# Matching a Two-Helix Minibinder to a Mixed Aromatic and Acidic Ankyrin Surface

The target was an ankyrin repeat domain protein from unclassified viruses; the sequence used may be one domain of it. Ankyrin repeats are stacked helical modules that often serve as protein-binding surfaces.

Target sequence: MSAVQAIDAKKPLTTWDCTLAAEKGDLDQLRRLIDQGCPHNESASCQAAWRGDLATLQYLQAQGCAWTESTSAFAVAGNHFEALKWLVSQGCPIGMTTLNEVMAQNNTEMTLWVRNRIRSALQ

The starting design was a 66-residue minibinder that docked through two helices, called here helix 1 and helix 2.

Starting design: MSARARRRRRRFEETMEYLRRRIAEAEAELAEAERAGNPRRTEKYRRQLAKLLRFRRIMTAAYLNQ

Modelled complex:
Amino acid sequence: MSAVQAIDAKKPLTTWDCTLAAEKGDLDQLRRLIDQGCPHNESASCQAAWRGDLATLQYLQAQGCAWTESTSAFAVAGNHFEALKWLVSQGCPIGMTTLNEVMAQNNTEMTLWVRNRIRSALQ
Amino acid sequence: MSARARRRRRRFEETMEYLRRRIAEAEAELAEAERAGNPRRTEKYRRQLAKLLRFRRIMTAAYLNQ
């Protein structure tokens, strides 16, 4: 989407617009879009998690965006241990998708942490 | 199908629509960069496409694992 198209305030906003802003790490644009009523879903949170962008994640939480296991899996996929810990502290689920992603990472501390959290949930 | 399940499916379908458009755009840009013989743009869009495909894989796996 070009910058010219984003200027037209009468154009219908979709979850695409919020997700793209999150992908680019443009929190100011994301705030403007949501102020205009832009719909959002977990994809924006997943993009923020993949970037390790805590500020955007905290903003989306304040806007009522629910998280799924996808969100934690993307924090792992981006190798963002602090974002992962924060997400889980806020109730973000961890499951098999997150485990599979962390086993592909070269981050021993994060891998052990995830495995221990899943092991505890199984007991 | 419950209302919750229908909402979850719609969110997934919205994500797949977004990814379809982004992947098609990246594929078109990659093809153009290859025709132009531009190695910097070729590598740029190859990396972008790989990221989009990984995003799709993780989202799909998470949806199916619910």

The site posed a mixed chemical problem. The target's W16, W50 and F74 offered broad aromatic surface, but its acids E23, E42 and E101 lay among them, and polar residues such as N41, S43, Q47 and T97 filled the gaps. A binder therefore had to cover greasy surface without stranding charged or polar groups. In the starting design, helix 1 faced W16, E23, N41 and E42, while helix 2 faced W50, F74, T97 and E101.

Structures and outcomes alike were computed, by a model judging predicted interfaces, and nothing was measured. Each trial below was compared with the current lead, the best design up to that point.

## 1. Trial 1: R11→N/N65→R

Binder R11, on helix 1, packed on the target's N41 and formed a salt bridge with E42. Binder N65, near the end of helix 2, hydrogen-bonded to T97. The paired substitution was predicted to be neutral, and the starting design remained the current lead. N11 kept the packing on N41 but lost the salt bridge, while R65 exchanged its hydrogen bond for packing on M96. Losses and gains may simply have balanced.

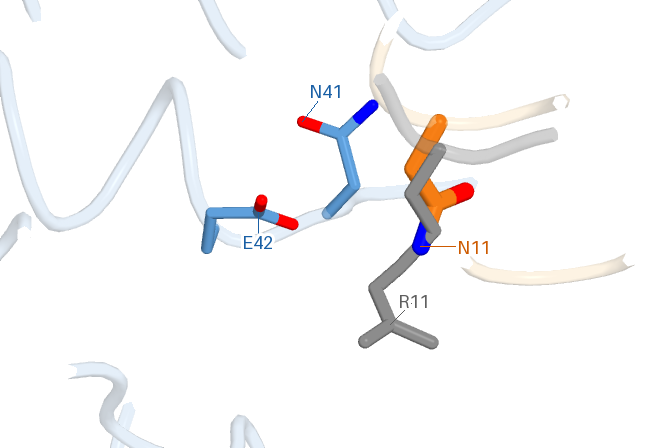
Close-up of R11→N near target residues N41 and E42, with the old side chain in gray, the new one in orange and the target in blue. Only one of the repeated predictions is pictured each time, with dashes for its possible hydrogen bonds; the text goes by what most predictions agree on, which may be fewer bonds.

## 2. Trial 2: Y18→Q/I58→Y

On helix 1, binder Y18 packed on the target's W16 and T19 and hydrogen-bonded to E23. On helix 2, I58 packed on F74 and E101. The double substitution scored far below the current lead, which was retained. The model could not place the new binder with confidence, so no replacement contacts can be read. Glutamine lacks tyrosine's aromatic ring, a plausible loss beside W16, but the two changes cannot be separated.

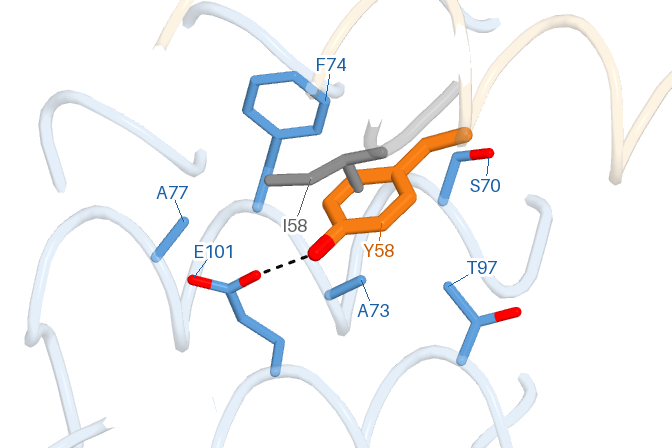
Close-up of I58→Y with target residues S70, A73, F74, A77, T97 and E101.

## 3. Trial 3: E14→K/K51→R

Binder E14, on helix 1, hydrogen-bonded to the target's N41; K51, on helix 2, packed on W50. This pair came out behind in the prediction, and the current lead stood. R51 looked well placed, with a salt bridge to E23, a hydrogen bond to Q47 and packing on W50. K14, however, made no lasting contact, and binder M59 stopped packing on E42. The loss of the E14 hydrogen bond may have outweighed the gains at 51.

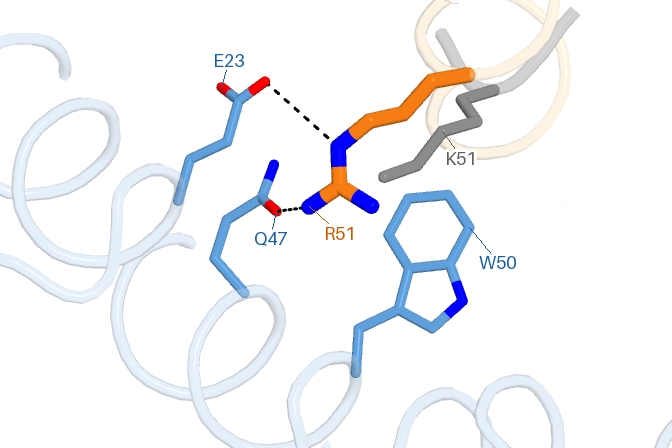
Close-up of K51→R with target residues E23, Q47 and W50.

## 4. Trial 4: R11→Y/M59→Y

Binder R11 still packed on N41 and paired with E42. M59, on helix 2, packed on the target's E42, S70 and F74. Together the substitutions were predicted to improve binding, and the double mutant became the current lead. Y11 packed on N41 and E42. Y59 kept all of M59's contacts, added packing on C46 and hydrogen-bonded to E42. Tyrosine's combination of ring and hydroxyl probably suited this mixed patch, though the trial does not divide the benefit between the two positions.

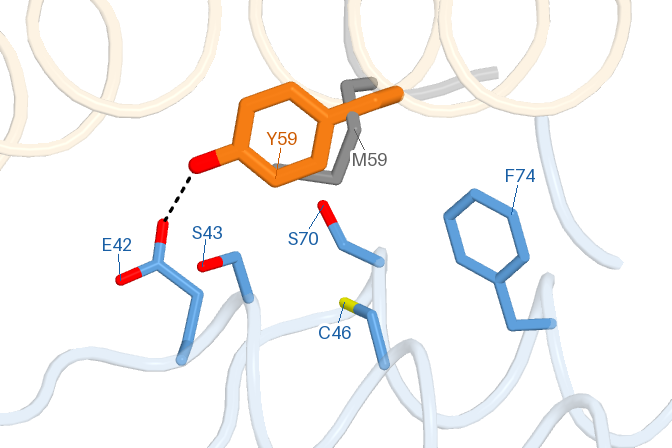
Close-up of M59→Y with target residues E42, S43, C46, S70 and F74.

## 5. Trial 5: R54→P/N65→T

Binder R54, on helix 2, packed on the target's W50, and its side chain hydrogen-bonded to the backbone of A77. N65 hydrogen-bonded to T97. The substitutions were predicted to be strongly deleterious, so the current lead was unchanged. No trustworthy placement emerged for the new design. Proline commonly disrupts helices and carries no charge, which makes P54 the likelier culprit, although T65 was not tested alone.

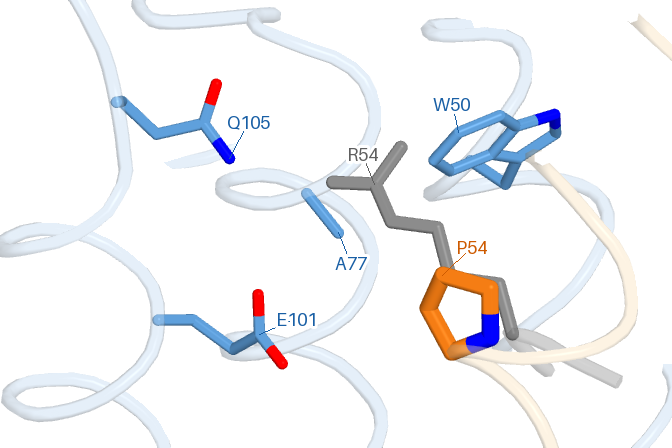
Close-up of R54→P with target residues W50, A77, E101 and Q105.

## 6. Trial 6: T15→Q/F55→L

Binder T15, on helix 1, packed on the target's S43. Binder F55, on helix 2, packed on C46, Q47, W50 and F74. The pair made a poorer predicted binder than the current lead, which was kept. Q15 still packed on S43, but L55 reached only W50 and F74. New contacts to E23 from binder Q48 and K51 did not rescue the design. Leucine may have given up contact with C46 and Q47 while offering no polar group in return.

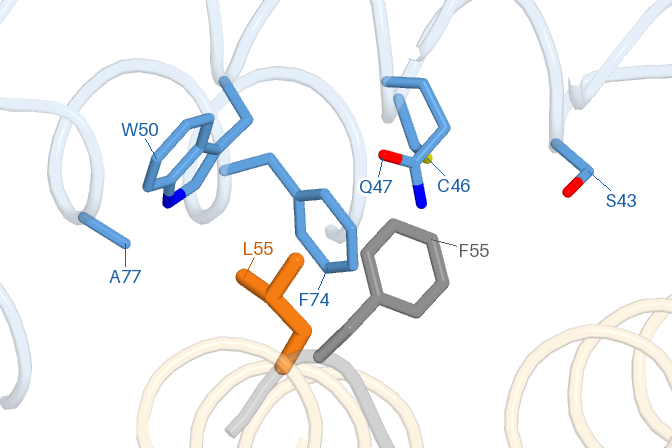
Close-up of F55→L with target residues S43, C46, Q47, W50, F74 and A77.

## 7. Trial 7: R22→Y/A62→Q

Binder R22, on helix 1, held a salt bridge with the target's E23; A62, on helix 2, packed on S70 and T97. The double substitution was predicted to impair binding severely, and the current lead stayed in place. Y22 packed on W16 and L20 but could not replace the charge pairing. Q62 packed on E69 and S70 and hydrogen-bonded to S70, losing T97. The missing positive charge opposite E23 is a reasonable explanation, with the share due to Q62 unknown.

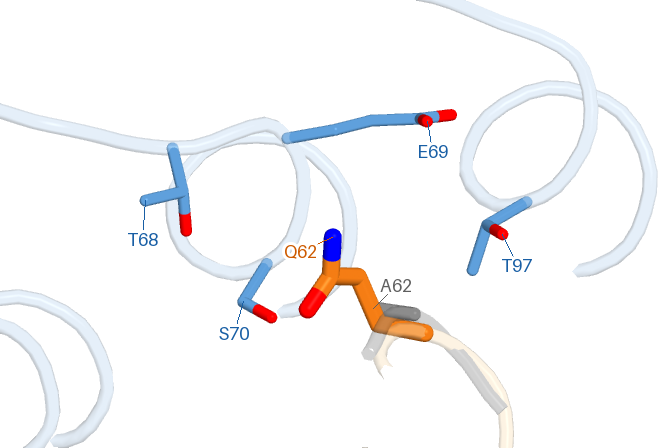
Close-up of A62→Q with target residues T68, E69, S70 and T97.

## 8. Trial 8: T15→D/A61→H

Binder T15 packed on the target's S43. A61, on helix 2, touched T97 only through a hydrogen bond from its own backbone. The new pair came out ahead in the prediction and was carried forward as the current lead. D15 hydrogen-bonded to the target's T15, W16 and N41 and packed on W16. H61 hydrogen-bonded to T97 and N100 and packed on T97. Both positions gained polar side chains facing polar partners, which probably helped, but neither was isolated.

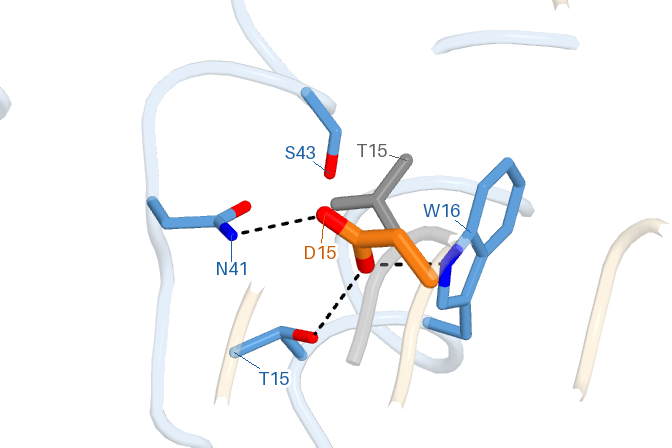
Close-up of T15→D with target residues T15, W16, N41 and S43.

## 9. Trial 9: E14→Y/D15→G

In the current lead, binder E14 made only marginal contact with the target's T15 and W16, whereas binder D15 hydrogen-bonded to T15, W16 and N41. Changing both scored far below the current lead, which was not replaced. Y14 grazed T15 and N41, and G15 grazed S43. Binder Y18 and R21 gained contacts, but these did not compensate. Glycine has no side chain with which to replace the aspartate's hydrogen bonds, a likely part of the loss.

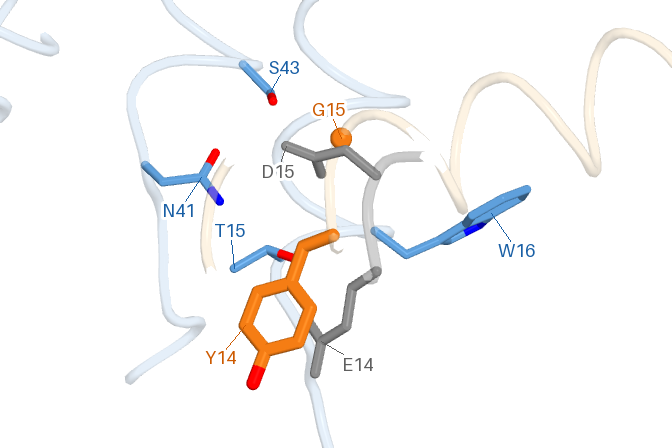
Close-up of D15→G and E14→Y with target residues T15, W16, N41 and S43.

## 10. Trial 10: E14→R/I58→M

Binder E14 was still a marginal contact, and I58 packed on the target's F74 and E101. This combination was predicted to be strongly deleterious; the current lead held. R14 packed on the target's T14. M58 packed on A73, F74, A77 and E101, more residues than isoleucine had reached. Elsewhere, binder R54 lost its hydrogen bond to the backbone of A77, and Y59 lost C46 and F74. Those losses may matter, but the contacts at 58 itself do not explain the result.

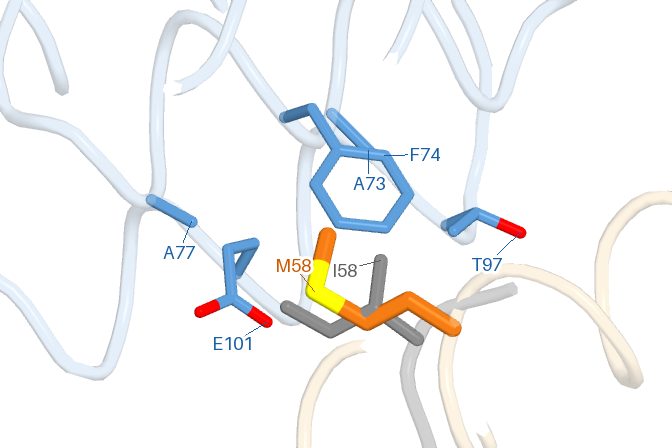
Close-up of I58→M with target residues A73, F74, A77, T97 and E101.

## 11. Trial 11: K51→V/I58→S

Binder K51 packed on the target's W50, and I58 on F74 and E101. With both replaced, the design was a far poorer predicted binder, and the current lead was retained. The whole binder settled in a different pose, in which V51 came only marginally near L122 and S58 packed on M96. Serine is small and polar, so it probably could not supply the hydrophobic contact that isoleucine gave F74.

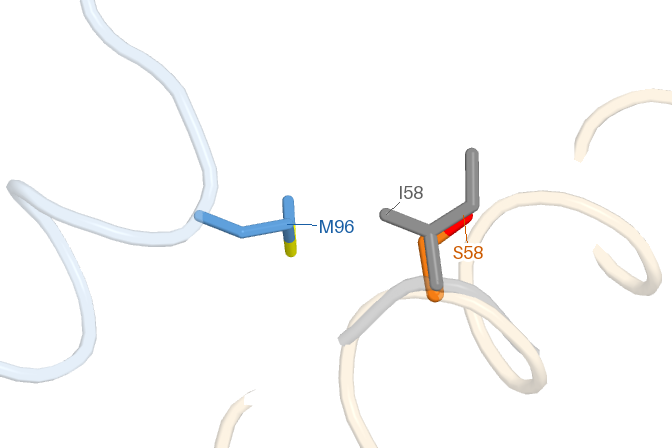
Close-up of I58→S near target residue M96, with the old binder laid onto the new pose.

## 12. Trial 12: Y11→R/Y59→M

Binder Y11 packed on the target's T15 and N41. Y59 packed on E42, S43, C46 and F74. Restoring the starting residues at both positions was predicted to be neutral, leaving the current lead as it was. R11 regained a salt bridge with E42, and M59 packed on S70 and F74. Binder D15 now sat near E42, an unfavorable pairing of like charges. The salt bridge may have offset the lost tyrosine contacts.

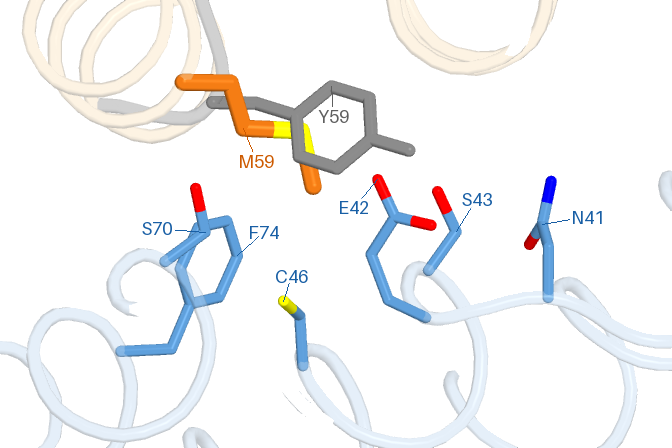
Close-up of Y59→M with target residues N41, E42, S43, C46, S70 and F74.

## 13. Trial 13: A62→F/Q66→M

Binder A62 packed on the target's S70 and T97, while Q66, in the terminal loop, made slight contact with T68. The substitutions scored far below the current lead, which remained. F62 packed on E69, S70 and T97; M66 had no lasting contact. The contact list does not account for so large a drop. Phenylalanine's bulk may have been poorly tolerated where alanine had fitted.

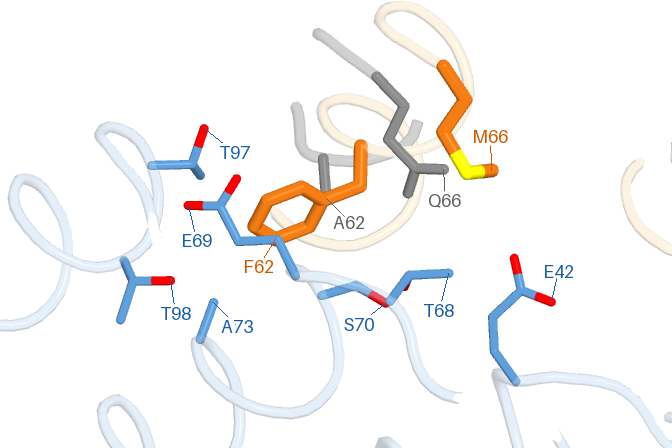
Close-up of A62→F and Q66→M with target residues E42, T68, E69, S70, A73, T97 and T98.

## 14. Trial 14: F55→W/I58→M

Binder F55 packed on the target's C46, Q47, W50 and F74, and I58 on F74 and E101. The pair was predicted to impair binding greatly, so neither change was kept. W55 gained T19 but lost C46. M58 packed on W50, F74, A77 and E101. Binder Y59 lost C46 and F74, and D15 lost its hydrogen bond to the target's T15. The larger tryptophan may have displaced these neighbors.

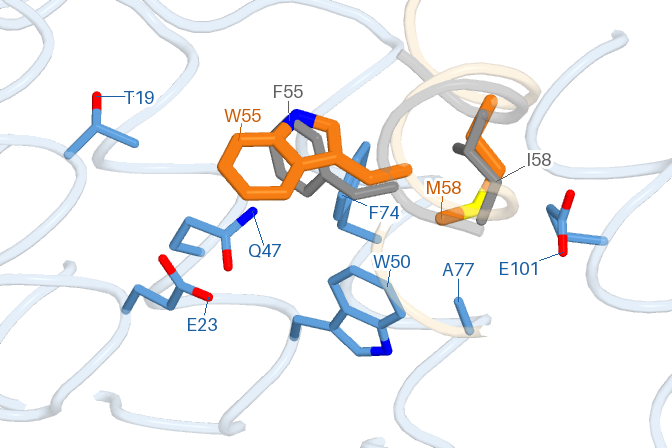
Close-up of F55→W and I58→M with target residues T19, E23, Q47, W50, F74, A77 and E101.

## 15. Trial 15: Y11→N/F55→Q

Binder Y11 packed on the target's T15 and N41; F55 covered C46, Q47, W50 and F74. Replacing both aromatics was predicted to be beneficial, and the result became the current lead. N11 made only slight contact with E42. Q55 hydrogen-bonded to Q47 while still packing on W50 and F74. A polar side chain facing Q47 probably helped, although binder D15 lost hydrogen bonds to T15 and N41 and came near E42.

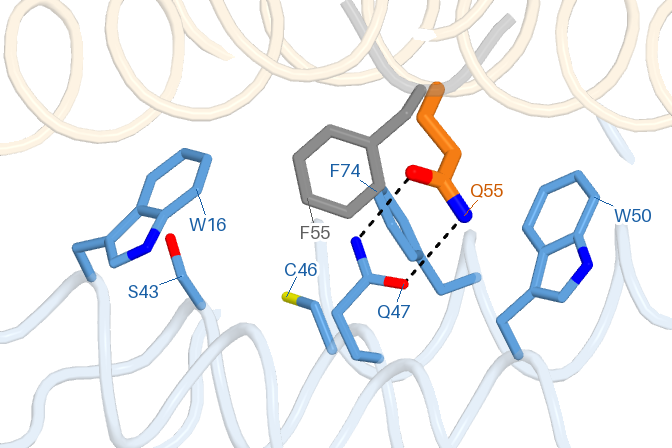
Close-up of F55→Q with target residues W16, S43, C46, Q47, W50 and F74.

## 16. Trial 16: K51→F/R54→N

Binder K51 paired with the target's E23 and packed on W50. R54 packed on W50 and A77, bonded to the backbone of A77 and formed a salt bridge with E101. Their joint replacement was predicted to be strongly deleterious, and the current lead was kept. F51 retained only W50, and N54 made marginal contacts. Losing two positive charges opposite two acids is the likely reason.

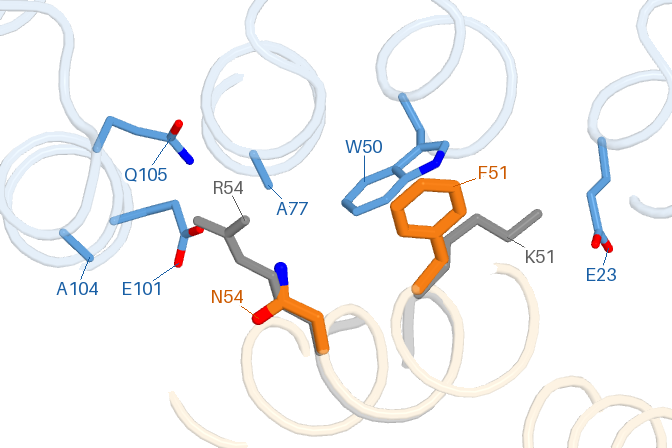
Close-up of R54→N and K51→F with target residues E23, W50, A77, E101, A104 and Q105.

## 17. Trial 17: R22→F/I58→M

Binder R22 packed on the target's W16 and L20 and paired with E23; I58 packed on F74 and E101. The double substitution scored far below the current lead, which again stood. F22 kept only L20, while M58 packed on A73, F74, A77 and E101. Binder Y18 and Q48 also lost their hydrogen bonds to E23. An uncharged ring at 22 probably left that acid poorly satisfied.

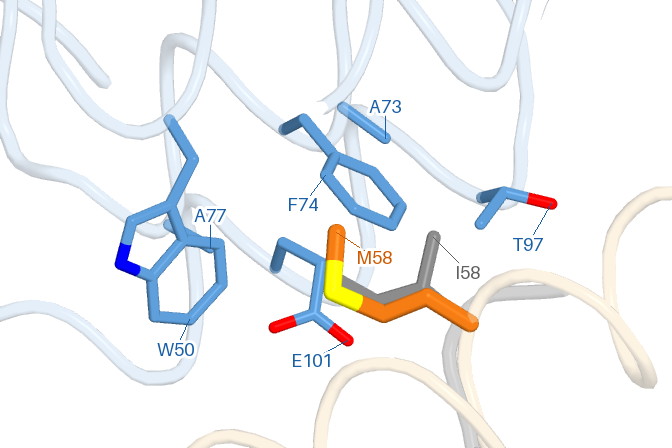
Close-up of I58→M with target residues W50, A73, F74, A77, T97 and E101.

## 18. The best design and what this target wants

The best design overall was the one from trial 15. It carried R11→N, T15→D, F55→Q, M59→Y and A61→H, and was predicted to bind far better than the starting design.

Best design: MSARARRRRRNFEEDMEYLRRRIAEAEAELAEAERAGNPRRTEKYRRQLAKLLRQRRIYTHAYLNQ

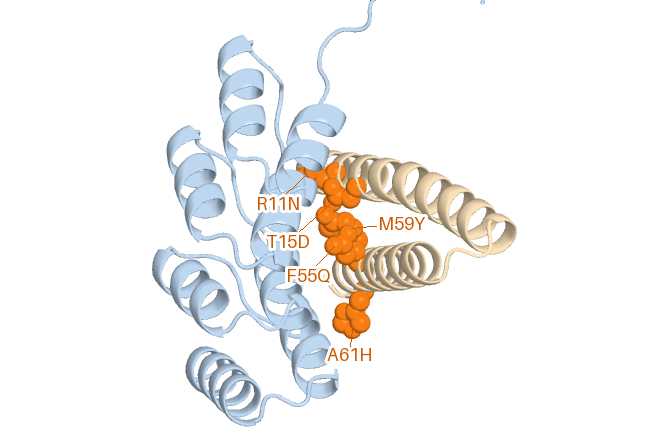
The whole final complex, with the target in pale blue, the binder in pale orange and side chains that differ from the start as orange spheres.

The predictions favor positive charge on the binder opposite the target's acids: R22 and K51 toward E23, and R54 toward E101. Every replacement of R22 or R54 came with a large predicted loss, as did the uncharged residues at 51. Even K51→R fell behind, though alongside E14→K.

Beside the aromatic surface, they favor keeping Y18 against W16 and I58 against F74. Tyrosine, methionine and serine at 58 all appeared in much poorer designs, but always with a partner change. Position 55 seems to want a side chain that meets Q47's polarity while covering W50 and F74: glutamine appeared in an improved design, leucine and tryptophan in poorer ones.

Polar side chains suit the edges. D15 and H61 arrived together in an improved design, yet D15 carries a cost near E42. Position 11 tolerated several residues, and the value of Y59 over methionine depended on context. A62 is best left small, since glutamine and phenylalanine both accompanied large losses. Proline within helix 2 is best avoided. Because substitutions were tested in pairs, these remain leanings of the predictions, not isolated effects.